# Side-chain swaps in a nanobody against a DUF3781 domain-containing protein

Target, a DUF3781 domain-containing protein (possibly a single domain): MGVETAASEELIAGLSKLHTTKLGAERIRRNLSLESEDDVVGWCREQITNPDVKISRKGKNFYVYLDGCEITIHARSCSIITAHVVFKRE

Starting nanobody: EVQLVESGGGLVQPGRSLTLSCAASGFIVSRVQMGWYRQAPGKQRELVAAIRNKKIYYADSVKGRFTISRDNAKNSIYLQMNSLRPEDTALYYCARILYIGEDGDEAYWGQGTQVTVSS

Modelled complex:
């Protein structure tokens, strides 16, 4: 079992705890250009369960990547910290 | 089945323009990251432009000259290339970008369309 497979299983096991703050949701909608009525937590859950998703653990956070969007989730609390569009890695 | 079909490449003189088209099937272009890459002989494939939601990226070498656009009704993306230079000569690929990484990008790739700008 690889490191990314273990991280994926860990995050999916905690998926019912997935949440964010009101300010976090507003920032994510802005960062991703989502509609103002979009369910940010629901959208993130859909990304996490997509078979093409890449999930990794770095330090205290999960990083969820799918189709140009990266979501940062605090692993212990399952709090969605932020999300943004990624065009280039440094 | 994912398919990407590029068209619009050709031989042009410096300073001229070309429009590349990419018709996609098997997925919805507005729901994923799409982009144009190019590969010149002896060089690595490089991302030229990308579009995701309402956000657009251009490589520094093409900013102000190239424009990416998306037509959701035709499930297609385009690359308008103006003020073409000999260094733009390359095989241009349409891509559905899955991952952008330091060790290389993962994508579904088209077959590519050749753009040649002769000096």
């Amino acid at each position: 079992m690889g490191v990314e497979t273990a991280a994926s299983e860990e995050l999916i096991a905690g998926l019912s705890k997935l949440h964010t703050t009101k300010l976090g949701a507003e920032r994510i909608r802005r960062n991703l250009s989502l509609e103002s009525e979009d369910d940010v937590v629901g959208w993130c859950r859909e990304q996490i369960t997509n078979p093409d998703v890449k999930i990794s653990r770095k330090g205290k956070n999960f990083y969820v990547y799918l189709d140009g969007c990266e979501i940062t989730i605090h692993a212990r609390s399952c709090s969605i910290i932020t999300a943004h569009v990624v065009f280039k890695r440094e | 089945e994912v398919q990407l079909v590029e068209s619009g490449g050709g031989l042009v003189q410096p300073g001229r323009s070309l429009t590349l088209s990419c018709a996609a099937s098997g997925f919805i272009v507005s729901r994923v990251q799409m982009g144009w890459y190019r590969q010149a002989p002896g060089k690595q494939r490089e991302l030229v432009a990308a579009i995701r939601n309402k956000k657009i990226y251009y490589a520094d070498s093409v900013k102000g000259r190239f424009t990416i656009s998306r037509d959701n009704a035709k499930n297609s993306i385009y690359l308008q290339m103006n003020s073409l230079r000999p260094e733009d000569t390359a095989l241009y690929y349409c891509a559905r970008i899955l991952y952008i990484g330091e060790d290389g990008d993962e994508a579904y790739w088209g077959q590519g369309t050749q753009v040649t700008v002769s000096s």

The site centers on two target loop residues: acidic Asp67, met by binder Val32, Gln33, Arg52 and Arg96, and aromatic Phe87, surrounded by CDR2 and Ile100 of CDR3. Numbering is sequential along each chain and follows no antibody scheme.

All structures and outcomes come from computation rather than experiment. Each variant is compared with the parent sequence, the best design so far, and its swaps are kept only where stated.

## 1. V32K and Y99F

Binder Val32 (CDR1) rests against target Asp67, and binder Tyr99 (CDR3) against target Lys54 and Tyr65. The pair of swaps is computed to be unfavorable. No reliable complex emerges, so the added charge and the lost hydroxyl cannot be judged separately.

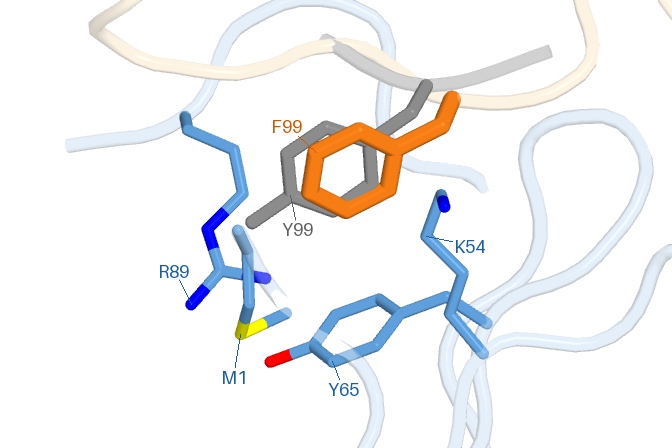
Y99F near target Lys54, Tyr65 and Arg89, with the old side chain gray, the new one orange and target residues blue. Throughout, dashed lines are the polar contacts of just the one model drawn; the text counts only contacts that most of the models share.

## 2. G101Q

Gly101 in CDR3 only grazes target Arg89. The score is essentially unchanged. Glutamine merely brushes target Lys54 and Arg89, apparently too lightly to matter.

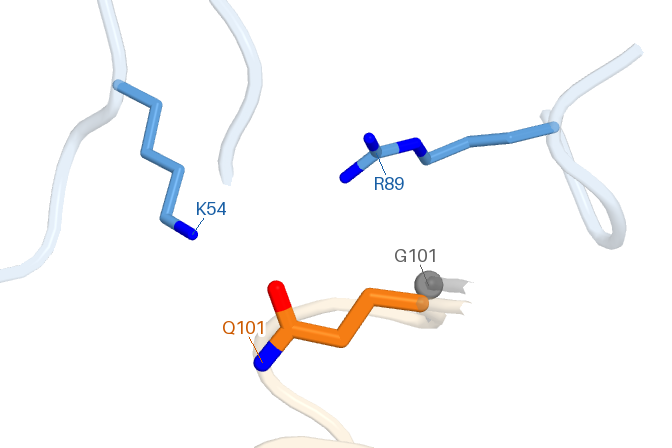
G101Q beside target Lys54 and Arg89, with the old binder overlaid on the new pose.

## 3. R52I and E106T

Arg52 (CDR2) hydrogen-bonds to the target's Asp67 backbone and lies against its Cys69, Val85 and Phe87; Glu106 (CDR3) forms a salt bridge with target Lys54. This variant is far inferior by the score. Its placement is uncertain, but removing both polar interactions may be responsible.

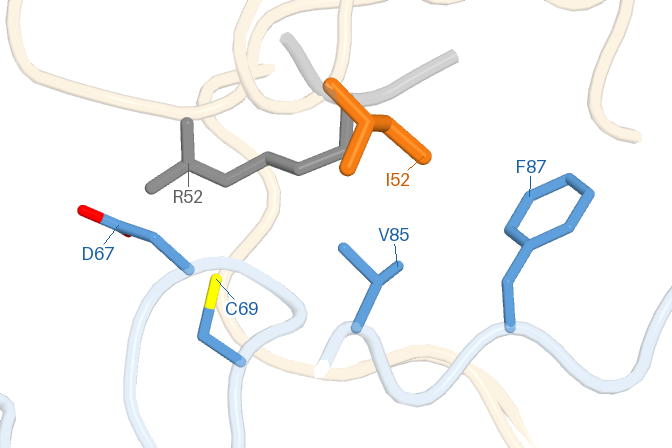
R52I with target Asp67, Cys69, Val85 and Phe87.

## 4. V32I and L98V

Binder Val32 contacts target Asp67, while Leu98 (CDR3) skims target Tyr65 and Asp67. The combination is computed to be strongly unfavorable. No dependable structure results, and the earlier contacts do not explain why such conservative swaps cost so much.

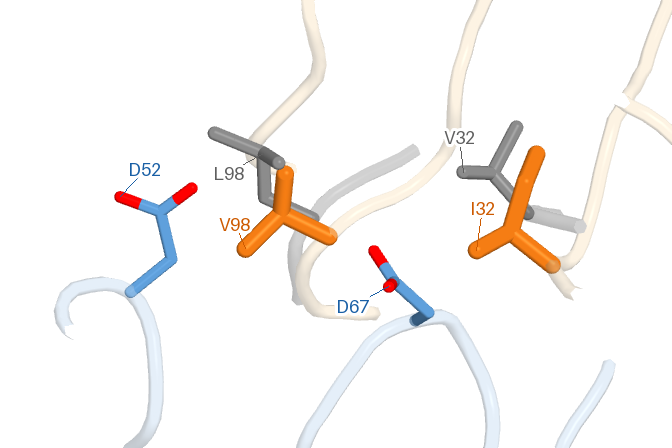
L98V and V32I near target Asp52 and Asp67.

## 5. V32N and I100M

Binder Val32 sits on target Asp67, and Ile100 (CDR3) on target Phe87 and Lys88. By the score, the result is markedly inferior. The binder cannot be placed confidently; a polar amide at 32 or a flexible methionine at 100 could disturb the packing.

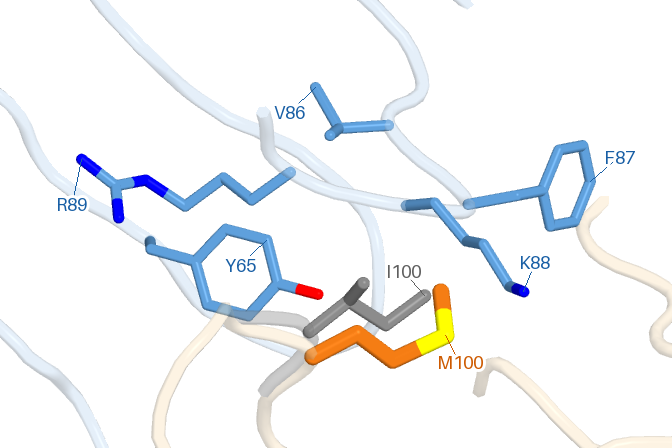
I100M with target Tyr65 and Val86 through Arg89.

## 6. V32W and A50W

Binder Val32 touches target Asp67, and Ala50 (CDR2) touches target Phe87. Two tryptophans here are computed to be highly unfavorable. Crowding is a plausible cause, though there is no trustworthy pose to confirm it.

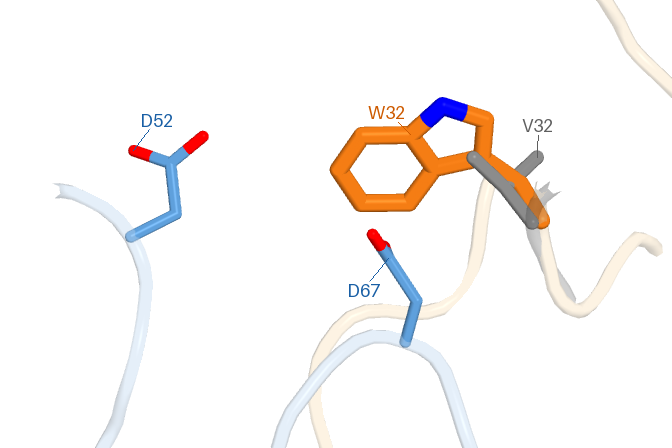
V32W near target Asp52 and Asp67, with the variant overlaid on the earlier design's pose.

## 7. I100V

Binder Ile100, which lies against target Phe87 and Lys88, is shortened by one carbon. The variant is superior by the score and becomes the parent sequence.

Valine keeps those contacts, adds target Val86, and makes backbone hydrogen bonds to target Tyr65 and Arg89. Elsewhere, binder Gln33 loses its backbone pairing with target Asp67, and binder Arg52 leaves target Phe87. The smaller branched side chain probably lets the CDR3 backbone settle closer.

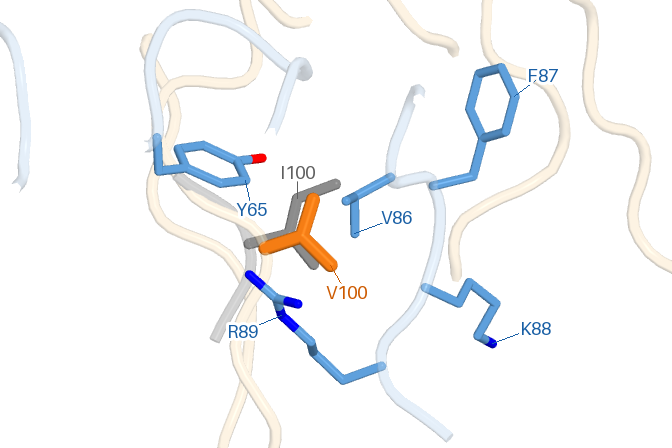
I100V with target Tyr65 and Val86 through Arg89.

## 8. K55N and E106D

Lys55 (CDR2) stretches along target Asn31, Val85 and Phe87, and binder Glu106 pairs with target Lys54. Shortening both is computed to be unfavorable. Aspartate preserves the salt bridge, while asparagine retains target Val85 and Phe87 but loses Asn31. Reduced reach at either position may be the cost.

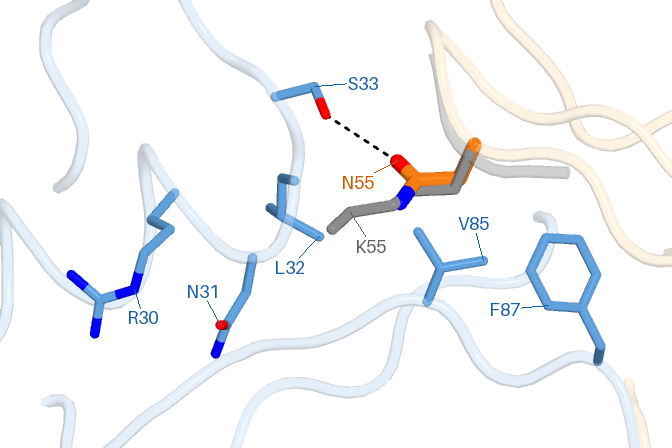
K55N near target Asn31, Val85 and Phe87.

## 9. V32T and Q33M

Binder Val32 meets target Asp67; its neighbor Gln33 touches target Gly68 and hydrogen-bonds to the target's Val86 backbone. The variant scores about level with the parent sequence. Threonine holds the Asp67 contact, and methionine lies against target Gly68 and Phe87, perhaps offsetting the lost hydrogen bond with nonpolar contact.

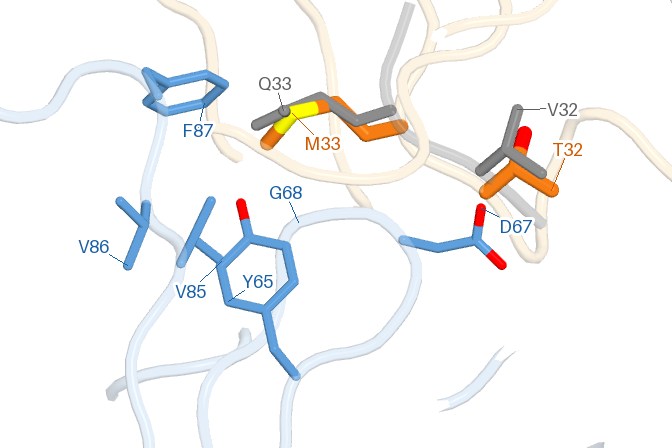
Q33M and V32T with target Asp67, Gly68, Val86 and Phe87.

## 10. R31G and I51V

Arg31 (CDR1) has marginal contact with target Asp67, as does Ile51 (CDR2) with target Phe87. Together the swaps are computed to be neutral. Glycine makes no persistent contact and valine stays at the fringe of Phe87, suggesting that both positions are peripheral.

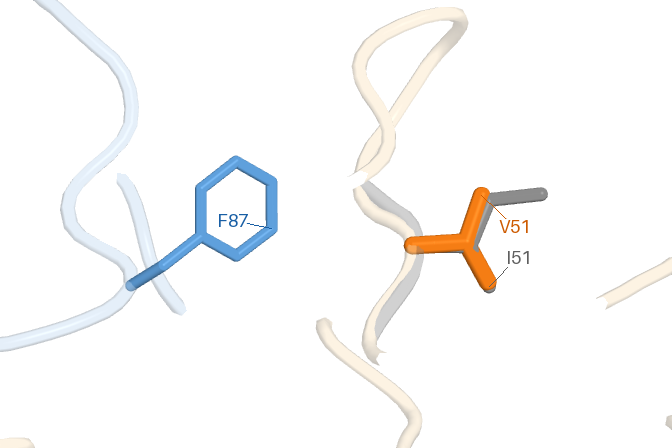
I51V beside target Phe87.

## 11. Q33H and K54S

Binder Gln33 engages target Gly68 and the Val86 backbone. The binder's Lys54 (CDR2) touches target Ser33 and forms a salt bridge with target Glu35. The swaps leave the design far inferior by the score.

Histidine contacts target Asp67, Gly68 and Phe87, and serine hydrogen-bonds to target Ser33. These evidently fail to replace the lost Val86 hydrogen bond and Glu35 salt bridge, either of which may be the larger loss.

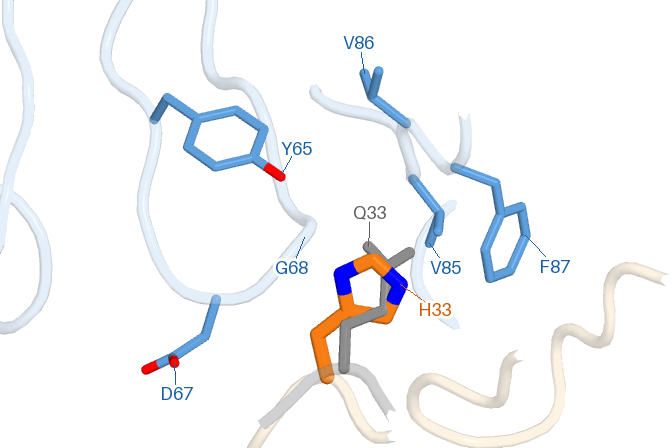
Q33H with target Asp67, Gly68, Val86 and Phe87.

## 12. V32T and V100I

Binder Val32 adjoins target Asp67; binder Val100 lies along target Val86 to Lys88, with backbone bonds to target Tyr65 and Arg89. This pairing is computed to be unfavorable.

Threonine keeps its contact, but isoleucine gives up those bonds and Val86. Binder Arg52 regains target Phe87, and binder Leu98 pairs with the target's Asp67 backbone. Undoing the swap from variant 7 is the likely cause of the decline.

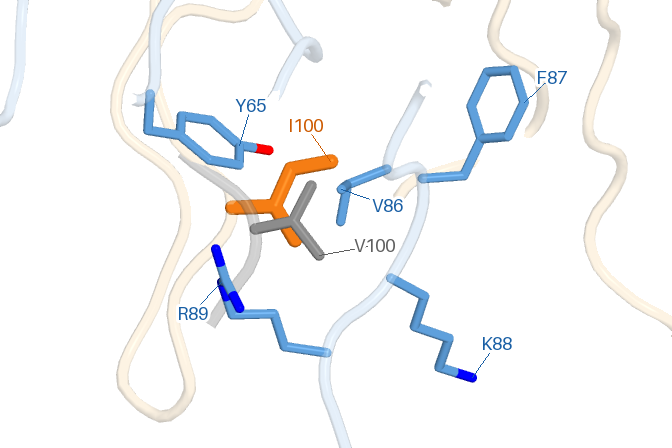
V100I with target Tyr65 and Val86 through Arg89.

## 13. K55N and R96H

Binder Lys55 covers target Asn31, Val85 and Phe87, and Arg96 (CDR3) forms a salt bridge with target Asp67. By the score, the variant is inferior. Asparagine keeps Val85 and Phe87 and hydrogen-bonds to the Asn31 backbone, whereas histidine hardly reaches Asp67. The lost salt bridge probably contributes, although K55N also appears in unfavorable variant 8.

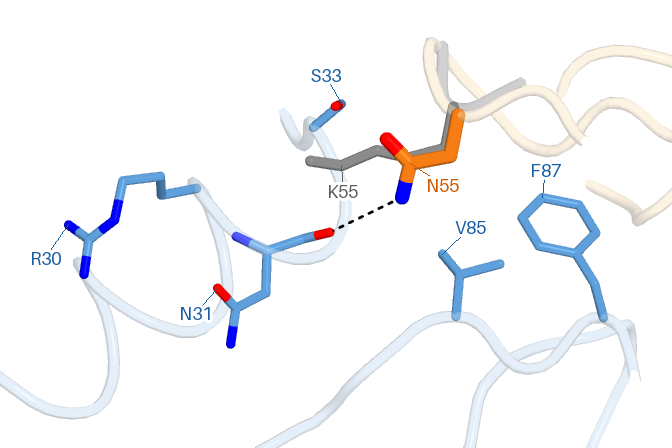
K55N near target Asn31, Val85 and Phe87.

## 14. I56R and R96E

Ile56 (CDR2) lightly touches target Phe87, while binder Arg96 pairs with target Asp67. The effect is computed to be strongly unfavorable. No convincing pose is found. Glutamate would be expected to repel Asp67, but the new arginine may also play a part.

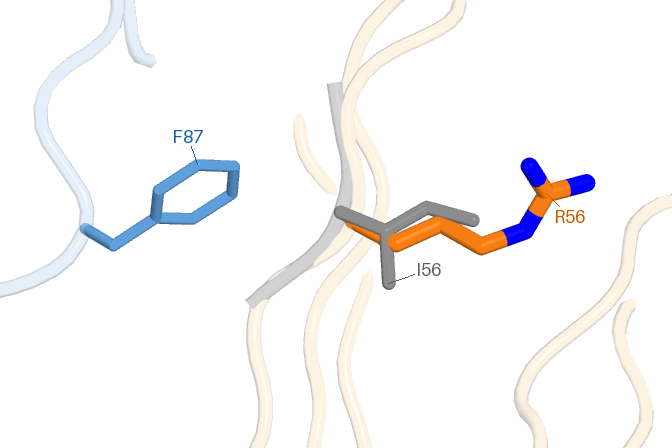
I56R beside target Phe87, with the variant overlaid on the earlier design's pose.

## 15. R52Y and I97T

Binder Arg52 bonds to the target's Asp67 backbone and contacts its Cys69 and Val85; Ile97 (CDR3) just reaches target Asp67. Superior by the score, this variant becomes the parent sequence.

Tyrosine nestles among target Leu32, Cys69, Val85 and Phe87, while threonine only skims target Asp67 and Gly68. Binder Leu98 gains backbone pairing with those two residues, and framework Leu47 reaches target Phe87. Binder Gln33 loses target Gly68, and binder Val100 loses its bond to target Tyr65. An aromatic ring plausibly suits this nonpolar patch, though threonine may help by repositioning CDR3.

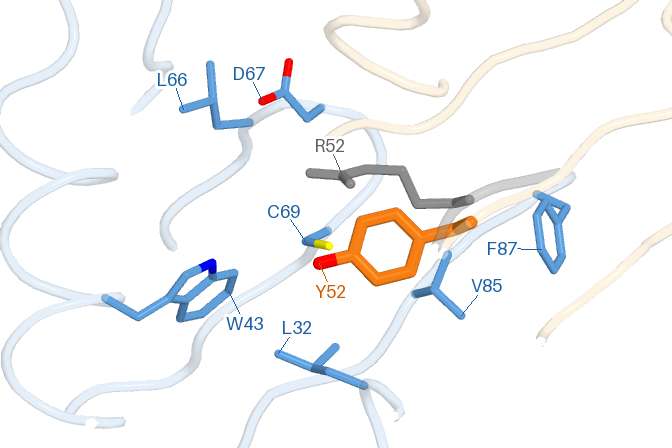
R52Y among target Leu32, Asp67, Cys69, Val85 and Phe87.

## 16. V32T and E102Y

Binder Val32 rests on target Asp67, and Glu102 (CDR3) makes only glancing contact with target Arg89. The swaps are computed to be favorable, and both are kept.

Threonine stays on Asp67, the new tyrosine lies against Arg89, and binder Tyr99 gains a hydrogen bond to the target's Asp52 backbone. Aromatic rings often pack well against arginine, which may explain the gain, but neither swap is tested alone.

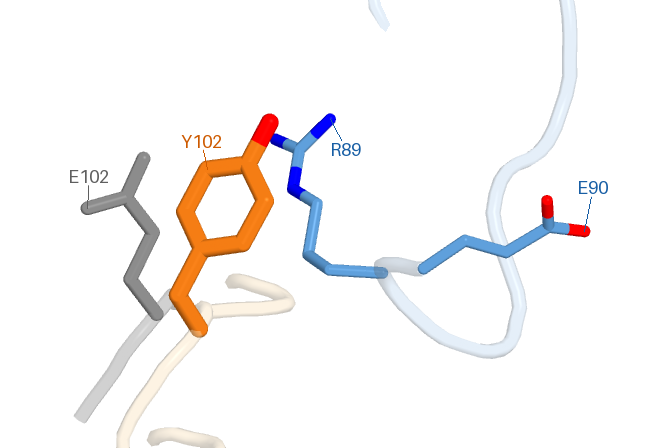
E102Y beside target Arg89 and Glu90.

## The final design and the target's preferences

The best design carries V32T, R52Y, I97T, I100V and E102Y. It is far superior to the start by the score, and its interface is confidently predicted.

Final sequence: EVQLVESGGGLVQPGRSLTLSCAASGFIVSRTQMGWYRQAPGKQRELVAAIYNKKIYYADSVKGRFTISRDNAKNSIYLQMNSLRPEDTALYYCARTLYVGYDGDEAYWGQGTQVTVSS

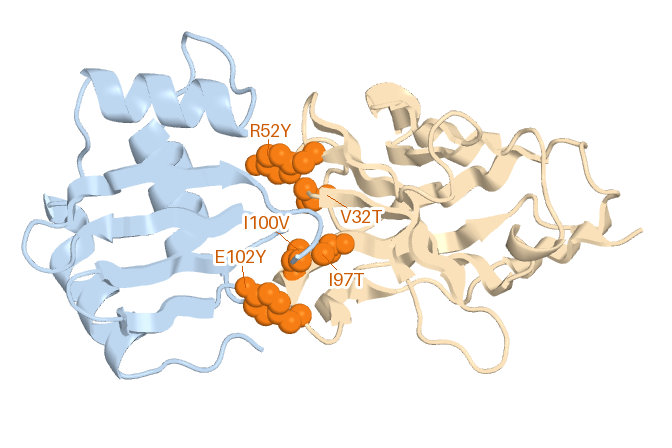
The final complex, with the target pale blue, the binder pale orange and side chains that differ from the start as orange spheres.

The predictions favor enclosing target Phe87 with nonpolar surfaces from binder Leu47, Ala50, Tyr52, Tyr57, Val100 and the long chain of Lys55. They also favor a positive Arg96 facing target Asp67, binder Leu98 pairing with the backbone of target Asp67 and Gly68, and binder Tyr102 against target Arg89. Valine over isoleucine at binder position 100 is the only gain traced to a single swap.

At binder position 32, valine or threonine is accommodated, while every other residue tried belongs to an inferior variant. The paired swaps also suggest avoiding tryptophans at binder positions 32 and 50 together, shortening binder Lys54 or Lys55, and removing or reversing the charge at 96.